The target is a type II toxin-antitoxin system RelE/ParE family toxin from Sphingomonas.

Target sequence: MIKVRWPIGTARQVHTIVAYVRRYDVRAADDISTRLFALVESLKTFPHRGRHAGEGLRQMTGVPPYGLTYEVTGDEVVILDVRHGRRRPYRQRG

Starting binder sequence: QSSSDAAFRLASSIRFARFEERLKEAEKIENDEEYQEKITEVFSKYGGFSRKAAIEILEELEKQ

Predicted structure:
Amino acid sequence: MIKVRWPIGTARQVHTIVAYVRRYDVRAADDISTRLFALVESLKTFPHRGRHAGEGLRQMTGVPPYGLTYEVTGDEVVILDVRHGRRRPYRQRG
Amino acid sequence: QSSSDAAFRLASSIRFARFEERLKEAEKIENDEEYQEKITEVFSKYGGFSRKAAIEILEELEKQ
Repeated sequence: MIKVRWPIGTARQVHTIVAYVRRYDVRAADDISTRLFALVESLKTFPHRGRHAGEGLRQMTGVPPYGLTYEVTGDEVVILDVRHGRRRPYRQRG
Repeated sequence: QSSSDAAFRLASSIRFARFEERLKEAEKIENDEEYQEKITEVFSKYGGFSRKAAIEILEELEKQ
């Protein structure tokens, strides 16, 4: 059975996303959180469902507009990054 | 329905505050395996899968 591991920074990213959305829509935030966690849980059964993203990384966009980057190492899935995949009002070009 | 919606939003707010609190506790854990166990628990209870847990919070409050 595949284990899912969360680096500290990535766990905080999820909280930051949910906190941001809650400012505008509590139900949307709960929905995003629920769908994101369900997507991650699916990796226990289908660890290779994400698209190849270079250097052993895989990526999924199953909770638009958020993307999930992870890697499969042995019997573990490591959640490396969770971020918004679209331009947002608060974001400046980088 | 409408009153049910307001109660649900209250429970959601309490759940989210608990999420922040538990996440801060997990971030202080230095041992990696202990951290992973704690963070898994935090997401399982407070990460949004637990509409039932939100309802249980409301039931706890009503018993006070």

All structures and effects on binding described here are computed predictions, and none has been measured.

## Candidate 1: L23K

The first change, L23K, replaces a leucine in the binder's first helix that rests against the target's Arg12 and His15. As a result, much of the predicted affinity is lost, and the starting design remains the parent, the best design so far. No reliable bound arrangement emerges. Lysine probably sacrifices a hydrophobic contact while bringing positive charge close to the target's arginine.

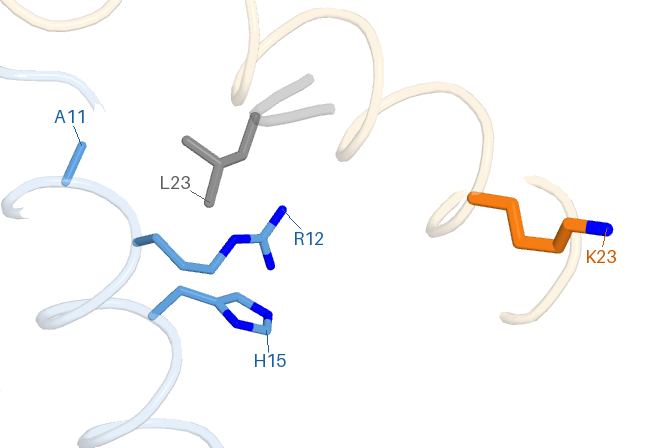
L23K overlaid on the parent's pose near target Ala11, Arg12 and His15, with the old side chain gray, the new one orange and target residues blue. In every panel, a dashed line is a polar contact in that particular model; the text counts only contacts that most of the models share.

## Candidate 2: E20V

Binder Glu20, in the same helix, lies against the target's His15. The E20V variant is predicted to associate about as readily as the parent and is not retained. Valine keeps the histidine contact, although binder Leu23 loses touch with target Arg12. The acidic group therefore seems dispensable in this setting.

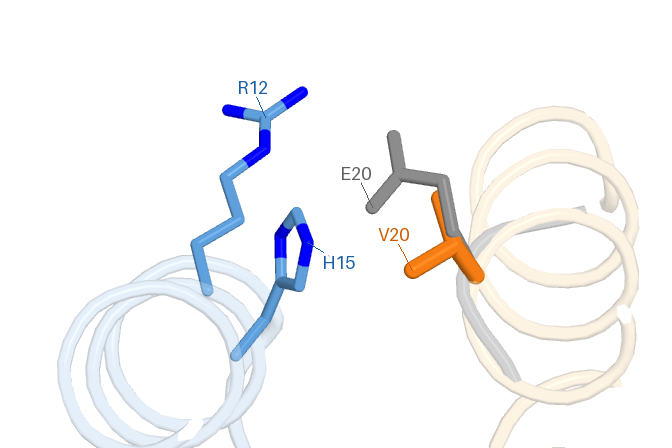
E20V beside the target's Arg12 and His15.

## Candidate 3: L23I

L23I substitutes an isomer for the binder leucine that meets target Arg12 and His15. Against the parent, this variant roughly ties on predicted affinity, so leucine stays. Isoleucine leans on the target's Ala11 instead. Set beside the lysine result, this suggests that hydrophobic bulk matters more here than the exact partner.

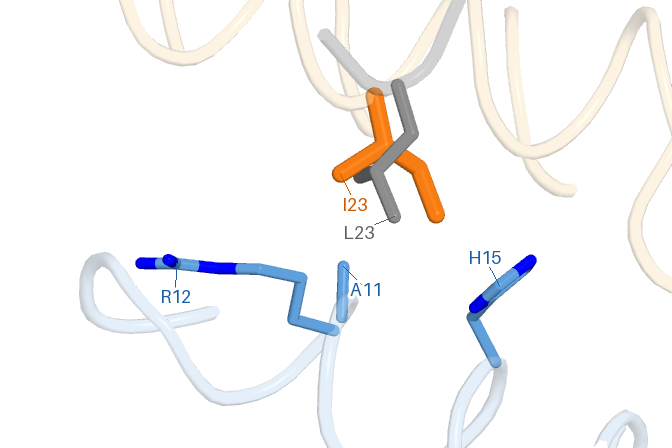
L23I with target residues Ala11, Arg12 and His15.

## Candidate 4: Y35E

Tyr35, in the binder's second helix, covers the target's Pro7 and Ile8 and hydrogen-bonds to the backbone of its Trp6. Owing to Y35E, the modelled complex weakens, and the change is discarded. Glutamate only grazes Ile8. Binder Ile39 moves its contact from target Ala11 to Ile8, and binder Asp32 loses its salt bridge to target Arg5. A carboxylate is presumably a poor replacement for a ring covering nonpolar residues.

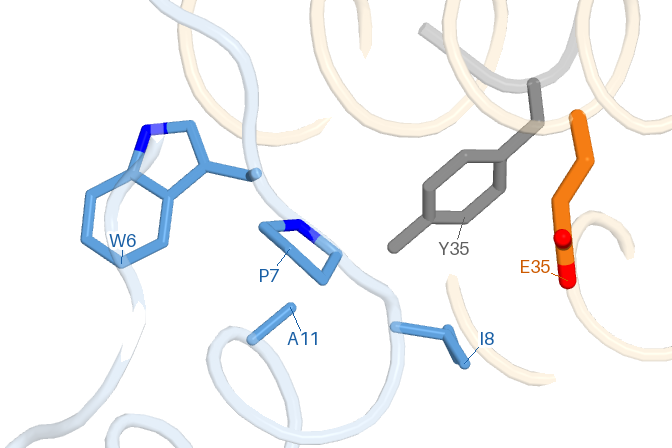
Y35E near the target's Trp6, Pro7, Ile8 and Ala11.

## Candidate 5: E27Y

Binder Glu27, late in the first helix, touches the target's Ile8 and forms a salt bridge with its Arg12. As a result of E27Y, predicted affinity falls sharply, and the parent stands. The variant cannot be placed on the target with confidence. Loss of the charge pair is a likely cause, though the bulky ring may also fit badly.

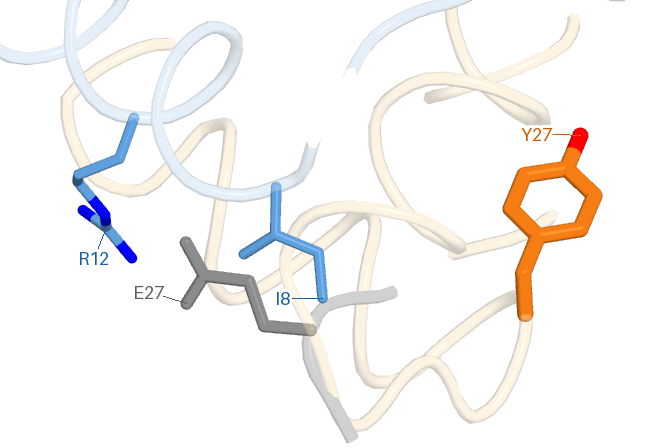
E27Y superimposed on the parent's pose, with target Ile8 and Arg12.

## Candidate 6: F19Q and F49W

F19Q removes a ring in the binder's first helix that contacts target His15, while F49W enlarges a loop residue that only brushes target Thr34. The variant is expected to associate far less readily than the parent, and both changes are dropped. Its binding mode is uncertain. Lost packing on the histidine or crowding in the loop could be responsible, but the two cannot be separated.

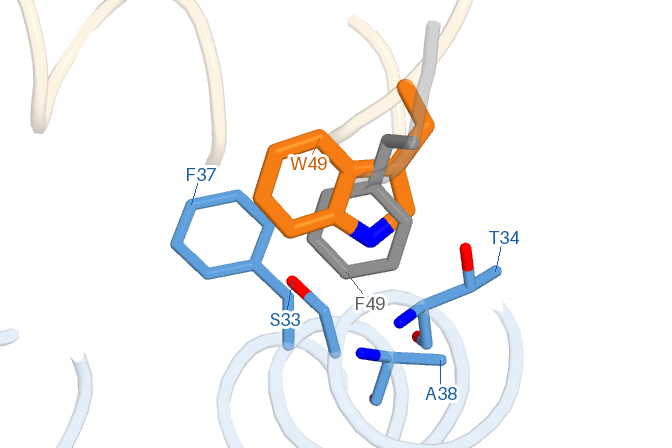
F49W overlaid on the parent's pose near target Ser33, Thr34, Phe37 and Ala38.

## Candidate 7: R15N

The binder's Arg15, in the first helix, has no persistent contact with the target. Against the parent, the R15N variant wins on predicted affinity and becomes the new parent. Asparagine makes no lasting contact either, so the contacts do not explain the gain. One possibility is that removing a positive charge eases the approach to an arginine-rich target surface.

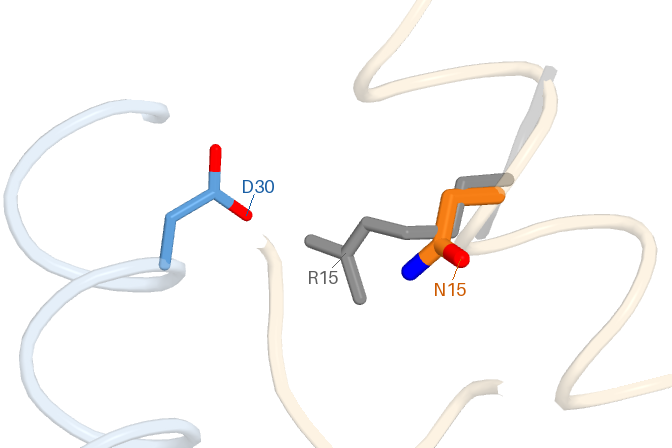
R15N and the target's Asp30.

## Candidate 8: D5A and F16T

Both changes lie in the binder's first helix. Asp5 pairs with target Arg27, and Phe16 spreads across target His15, Val18, Ala19 and Arg22. Owing to D5A and F16T together, the predicted complex weakens, and neither is kept. Alanine has no stable partner, and threonine offers only a hydrogen bond to Arg22. New contacts from binder Phe8 to target Val26 and binder Phe43 to target Val14 apparently cannot offset the combined loss of salt bridge and ring.

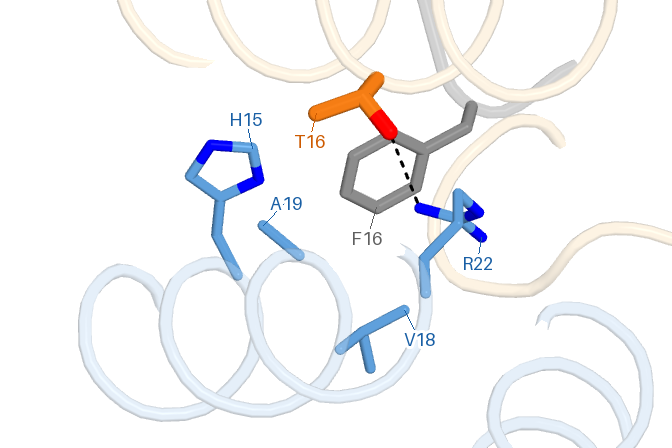
F16T among target residues His15, Val18, Ala19 and Arg22.

## Candidate 9: L23A

L23A trims the binder leucine lying on target Arg12 and His15 to a methyl group. As a result, computed affinity drops steeply, and the parent is unchanged. No convincing complex is obtained. With isoleucine tolerated, and both lysine and alanine costly, the position appears to need a side chain that is both nonpolar and reasonably large.

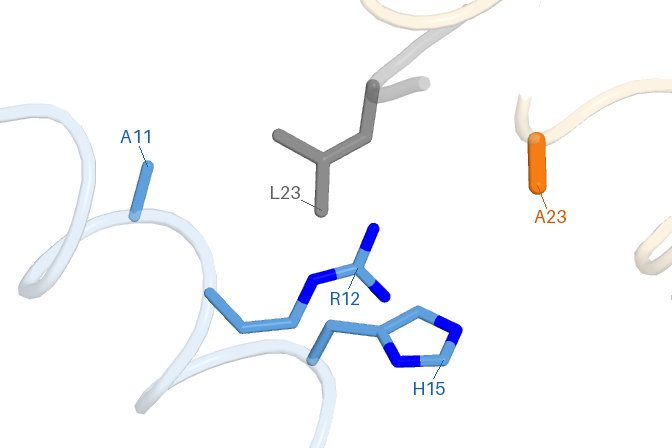
L23A laid over the parent's pose beside target Ala11, Arg12 and His15.

## Candidate 10: K24G and G48Q

Lys24, in the binder's first helix, makes marginal contact with target Arg12, as does the binder's loop residue Gly48 with target Ser33, Thr34 and Phe37. The variant carrying K24G and G48Q is predicted to associate about as readily as the parent, and is set aside. Gly24 remains peripheral, Gln48 settles against Thr34 and Phe37, and binder Phe43 reaches target Val14. The added packing may be worth little, or glycine may cancel it by destabilizing the helix.

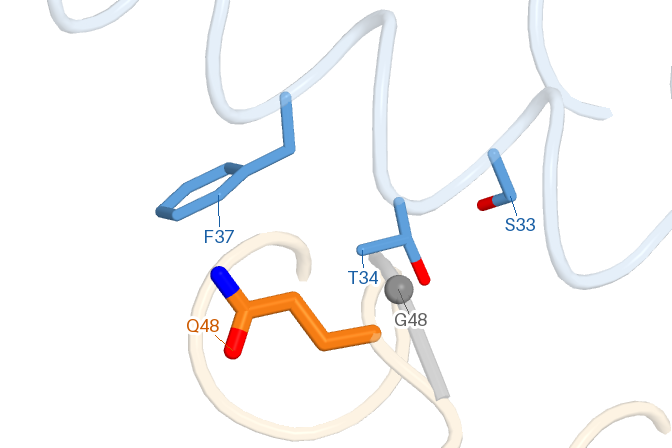
G48Q with the target's Ser33, Thr34 and Phe37.

## Candidate 11: I39R and F43M

In the binder's second helix, Ile39 and Phe43 both contact the target's Trp6 and Ala11, and Phe43 also meets its Phe37. Against the parent, the variant with I39R and F43M loses heavily on predicted affinity and is abandoned. It has no dependable pose. Arginine is the more plausible cause, since it puts a charge into a hydrophobic patch, but neither change is tested alone.

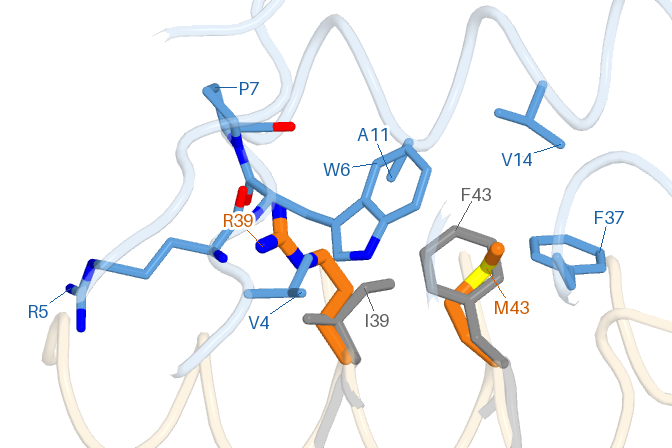
I39R and F43M overlaid on the parent's pose around target Trp6, Ala11, Val14 and Phe37.

## Candidate 12: D5E and E20Q

D5E lengthens the binder acid paired with target Arg27, and E20Q neutralizes the one resting on target His15. With these changes, the modelled complex stays about as stable as before, so neither is adopted. Glu5 preserves the salt bridge, and Gln20 adds a hydrogen bond to the histidine. Binder Glu27 replaces Leu23 in packing against target Arg12, and binder Ser12 gains a backbone hydrogen bond to target Arg22. These conservative substitutions seem to rearrange contacts without net benefit.

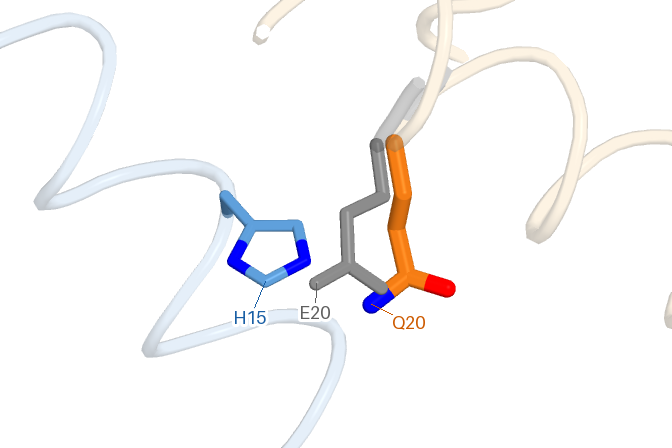
E20Q next to the target's His15.

## Candidate 13: F43M and G47L

F43M alters the binder ring touching target Trp6, Ala11 and Phe37. G47L adds a side chain in the following loop, where the binder's backbone hydrogen-bonds to target Ser33. As a result of the pair, predicted affinity is gained, and this variant becomes the parent.

Met43 contacts Trp6, Ala11 and Val14 of the target, while Leu47 keeps the hydrogen bond and packs against Val14, Ser33 and Phe37. Together they probably fill this hydrophobic surface more completely, although their individual shares are unknown. Methionine is evidently acceptable here, which strengthens the suspicion against Arg39 in candidate 11.

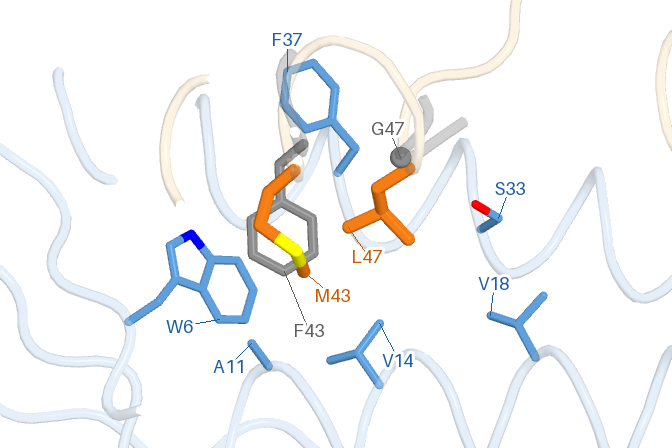
F43M and G47L among target Trp6, Ala11, Val14, Val18, Ser33 and Phe37.

## Candidate 14: K24D

K24D reverses the charge of the binder lysine at the fringe of target Arg12. The variant is expected to associate about as readily as the parent and is not carried forward. Asp24 forms a salt bridge with Arg12, but binder Glu20 loses its own. In the binder's loop region, Ser50 gains a hydrogen bond to target Asp30, while Leu47 and Phe49 lose backbone bonds to target Ser33 and Thr34. Gains and losses appear to balance.

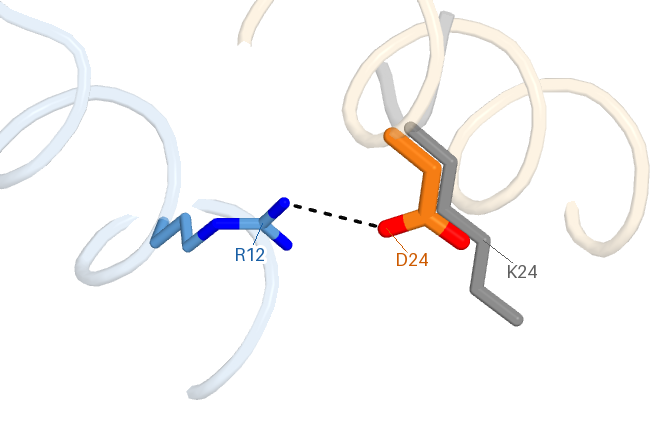
K24D beside the target's Arg12.

## Candidate 15: F16N

F16N replaces the binder ring spanning target His15, Val18, Ala19 and Arg22. Against the parent, the variant loses by a wide margin on predicted affinity and is rejected. Asparagine touches and hydrogen-bonds to His15 alone, and the binder shifts. Its Ser12 and Ser13 release target Arg22, and its Glu20 loses a hydrogen bond to His15, while some new hydrophobic contacts form elsewhere. As with threonine, a small polar residue seems unable to replace the ring's broad packing.

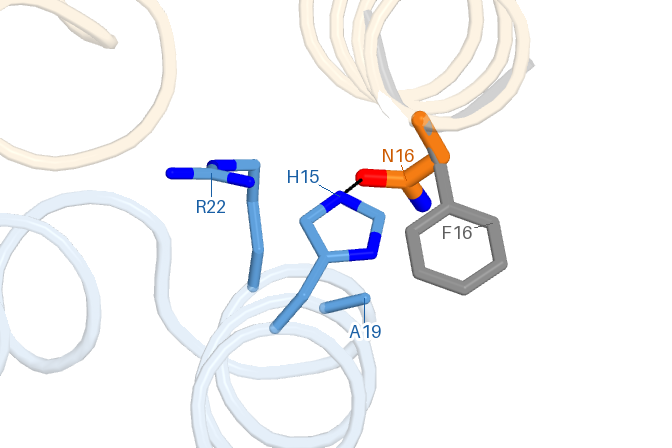
F16N near target His15, Ala19 and Arg22, with the parent overlaid on the variant's pose.

## Candidate 16: G48P

In the current parent, the binder's loop residue Gly48 only skims target Phe37. Owing to G48P, the predicted complex strengthens, and the variant becomes the parent. Proline sits against the target's Thr34 and Phe37. Glutamine reached the same residues without net gain, albeit alongside K24G in an earlier parent, so proline may also help by stiffening the loop in a suitable shape.

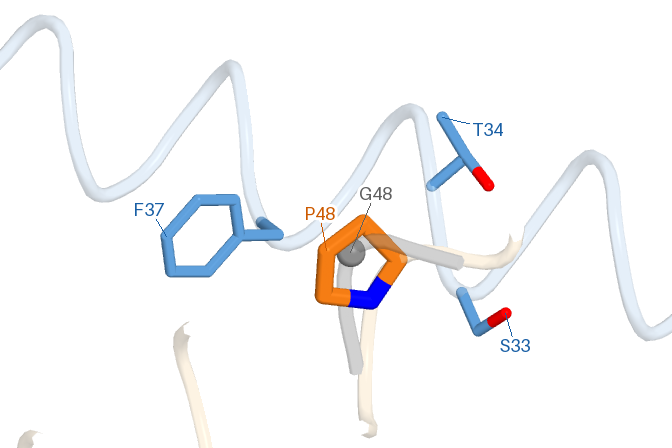
G48P with target residues Ser33, Thr34 and Phe37.

## Candidate 17: I39V

I39V removes one carbon from the binder isoleucine that contacts target Trp6 and Ala11. As a result, predicted affinity is lost, and isoleucine is retained. Valine keeps Trp6 but exchanges Ala11 for Ile8. Binder Tyr35 and Gln36 lose their hydrogen bonds to the Trp6 backbone, and binder Asp32 its salt bridge to target Arg5. Isoleucine may thus position the second helix for these polar contacts.

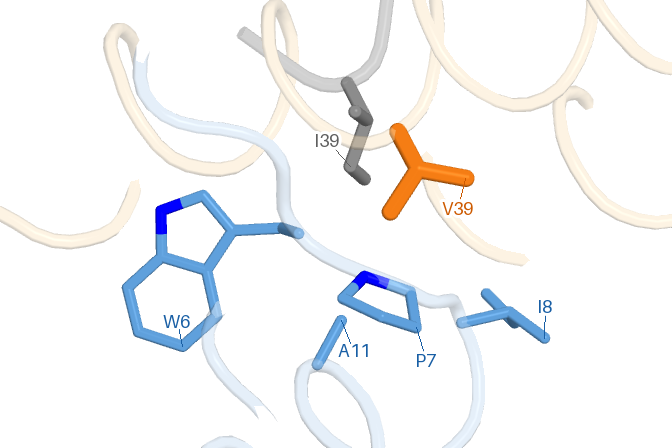
I39V near the target's Trp6, Pro7, Ile8 and Ala11.

## Candidate 18: Q36L and I39V

Here I39V again shortens the binder's contact with target Trp6 and Ala11. It is joined by Q36L, at a second-helix glutamine that lies against target Arg5 and hydrogen-bonds to the Trp6 backbone. The variant is predicted to associate far less readily than the parent, which is kept. No trustworthy pose results. Since the loss exceeds that of I39V alone, Q36L appears to add a penalty, perhaps because leucine's side chain cannot hydrogen-bond.

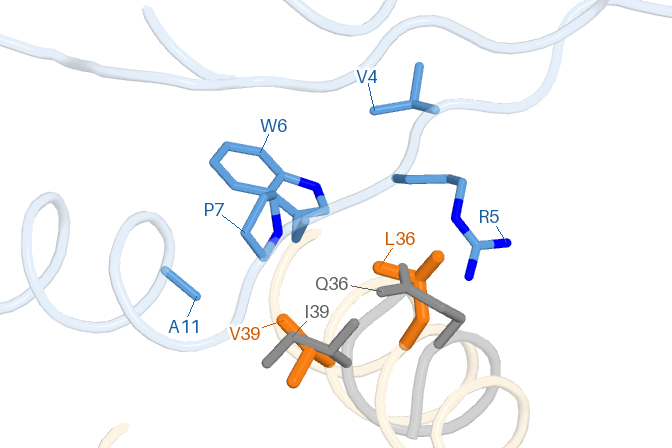
Q36L and I39V superimposed on the parent's pose, with target Val4, Arg5, Trp6, Pro7 and Ala11.

## The final design and the target's preferences

The best design is candidate 16, which carries R15N, F43M, G47L and G48P. Its interface is modelled with confidence, and it is predicted to bind far better than the starting design.

Final binder sequence: QSSSDAAFRLASSINFARFEERLKEAEKIENDEEYQEKITEVMSKYLPFSRKAAIEILEELEKQ

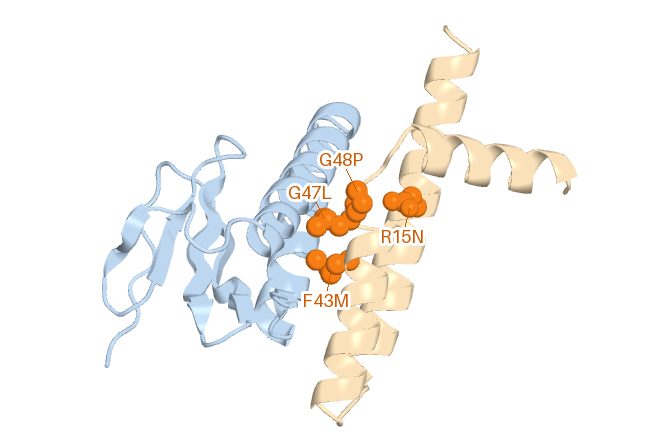
The final complex, with the target pale blue, the binder pale orange and side chains that differ from the start as orange spheres.

The predictions favor a binder whose first helix presents a broad hydrophobic side chain at position 16, as phenylalanine does over target His15, Val18, Ala19 and Arg22. They also favor leucine or isoleucine at 23 and glutamate at 27, facing target Arg12. Positions 20 and 24 are more tolerant, and asparagine is preferred to arginine at 15.

In the second helix, the binder's Tyr35, Gln36 and Ile39 combine packing with hydrogen bonds to the target's backbone around Trp6. Binder Met43 and Leu47, favored as a pair, extend the nonpolar cover across target Val14 and Phe37, with Pro48 continuing it to Thr34. The predictions argue against shrinking the hydrophobic anchors at 16, 23 and 39, replacing them or Tyr35 with polar or charged residues, or exchanging Glu27 for a bulky neutral ring. An additional salt bridge or hydrogen bond at the margin does not necessarily bring a predicted gain.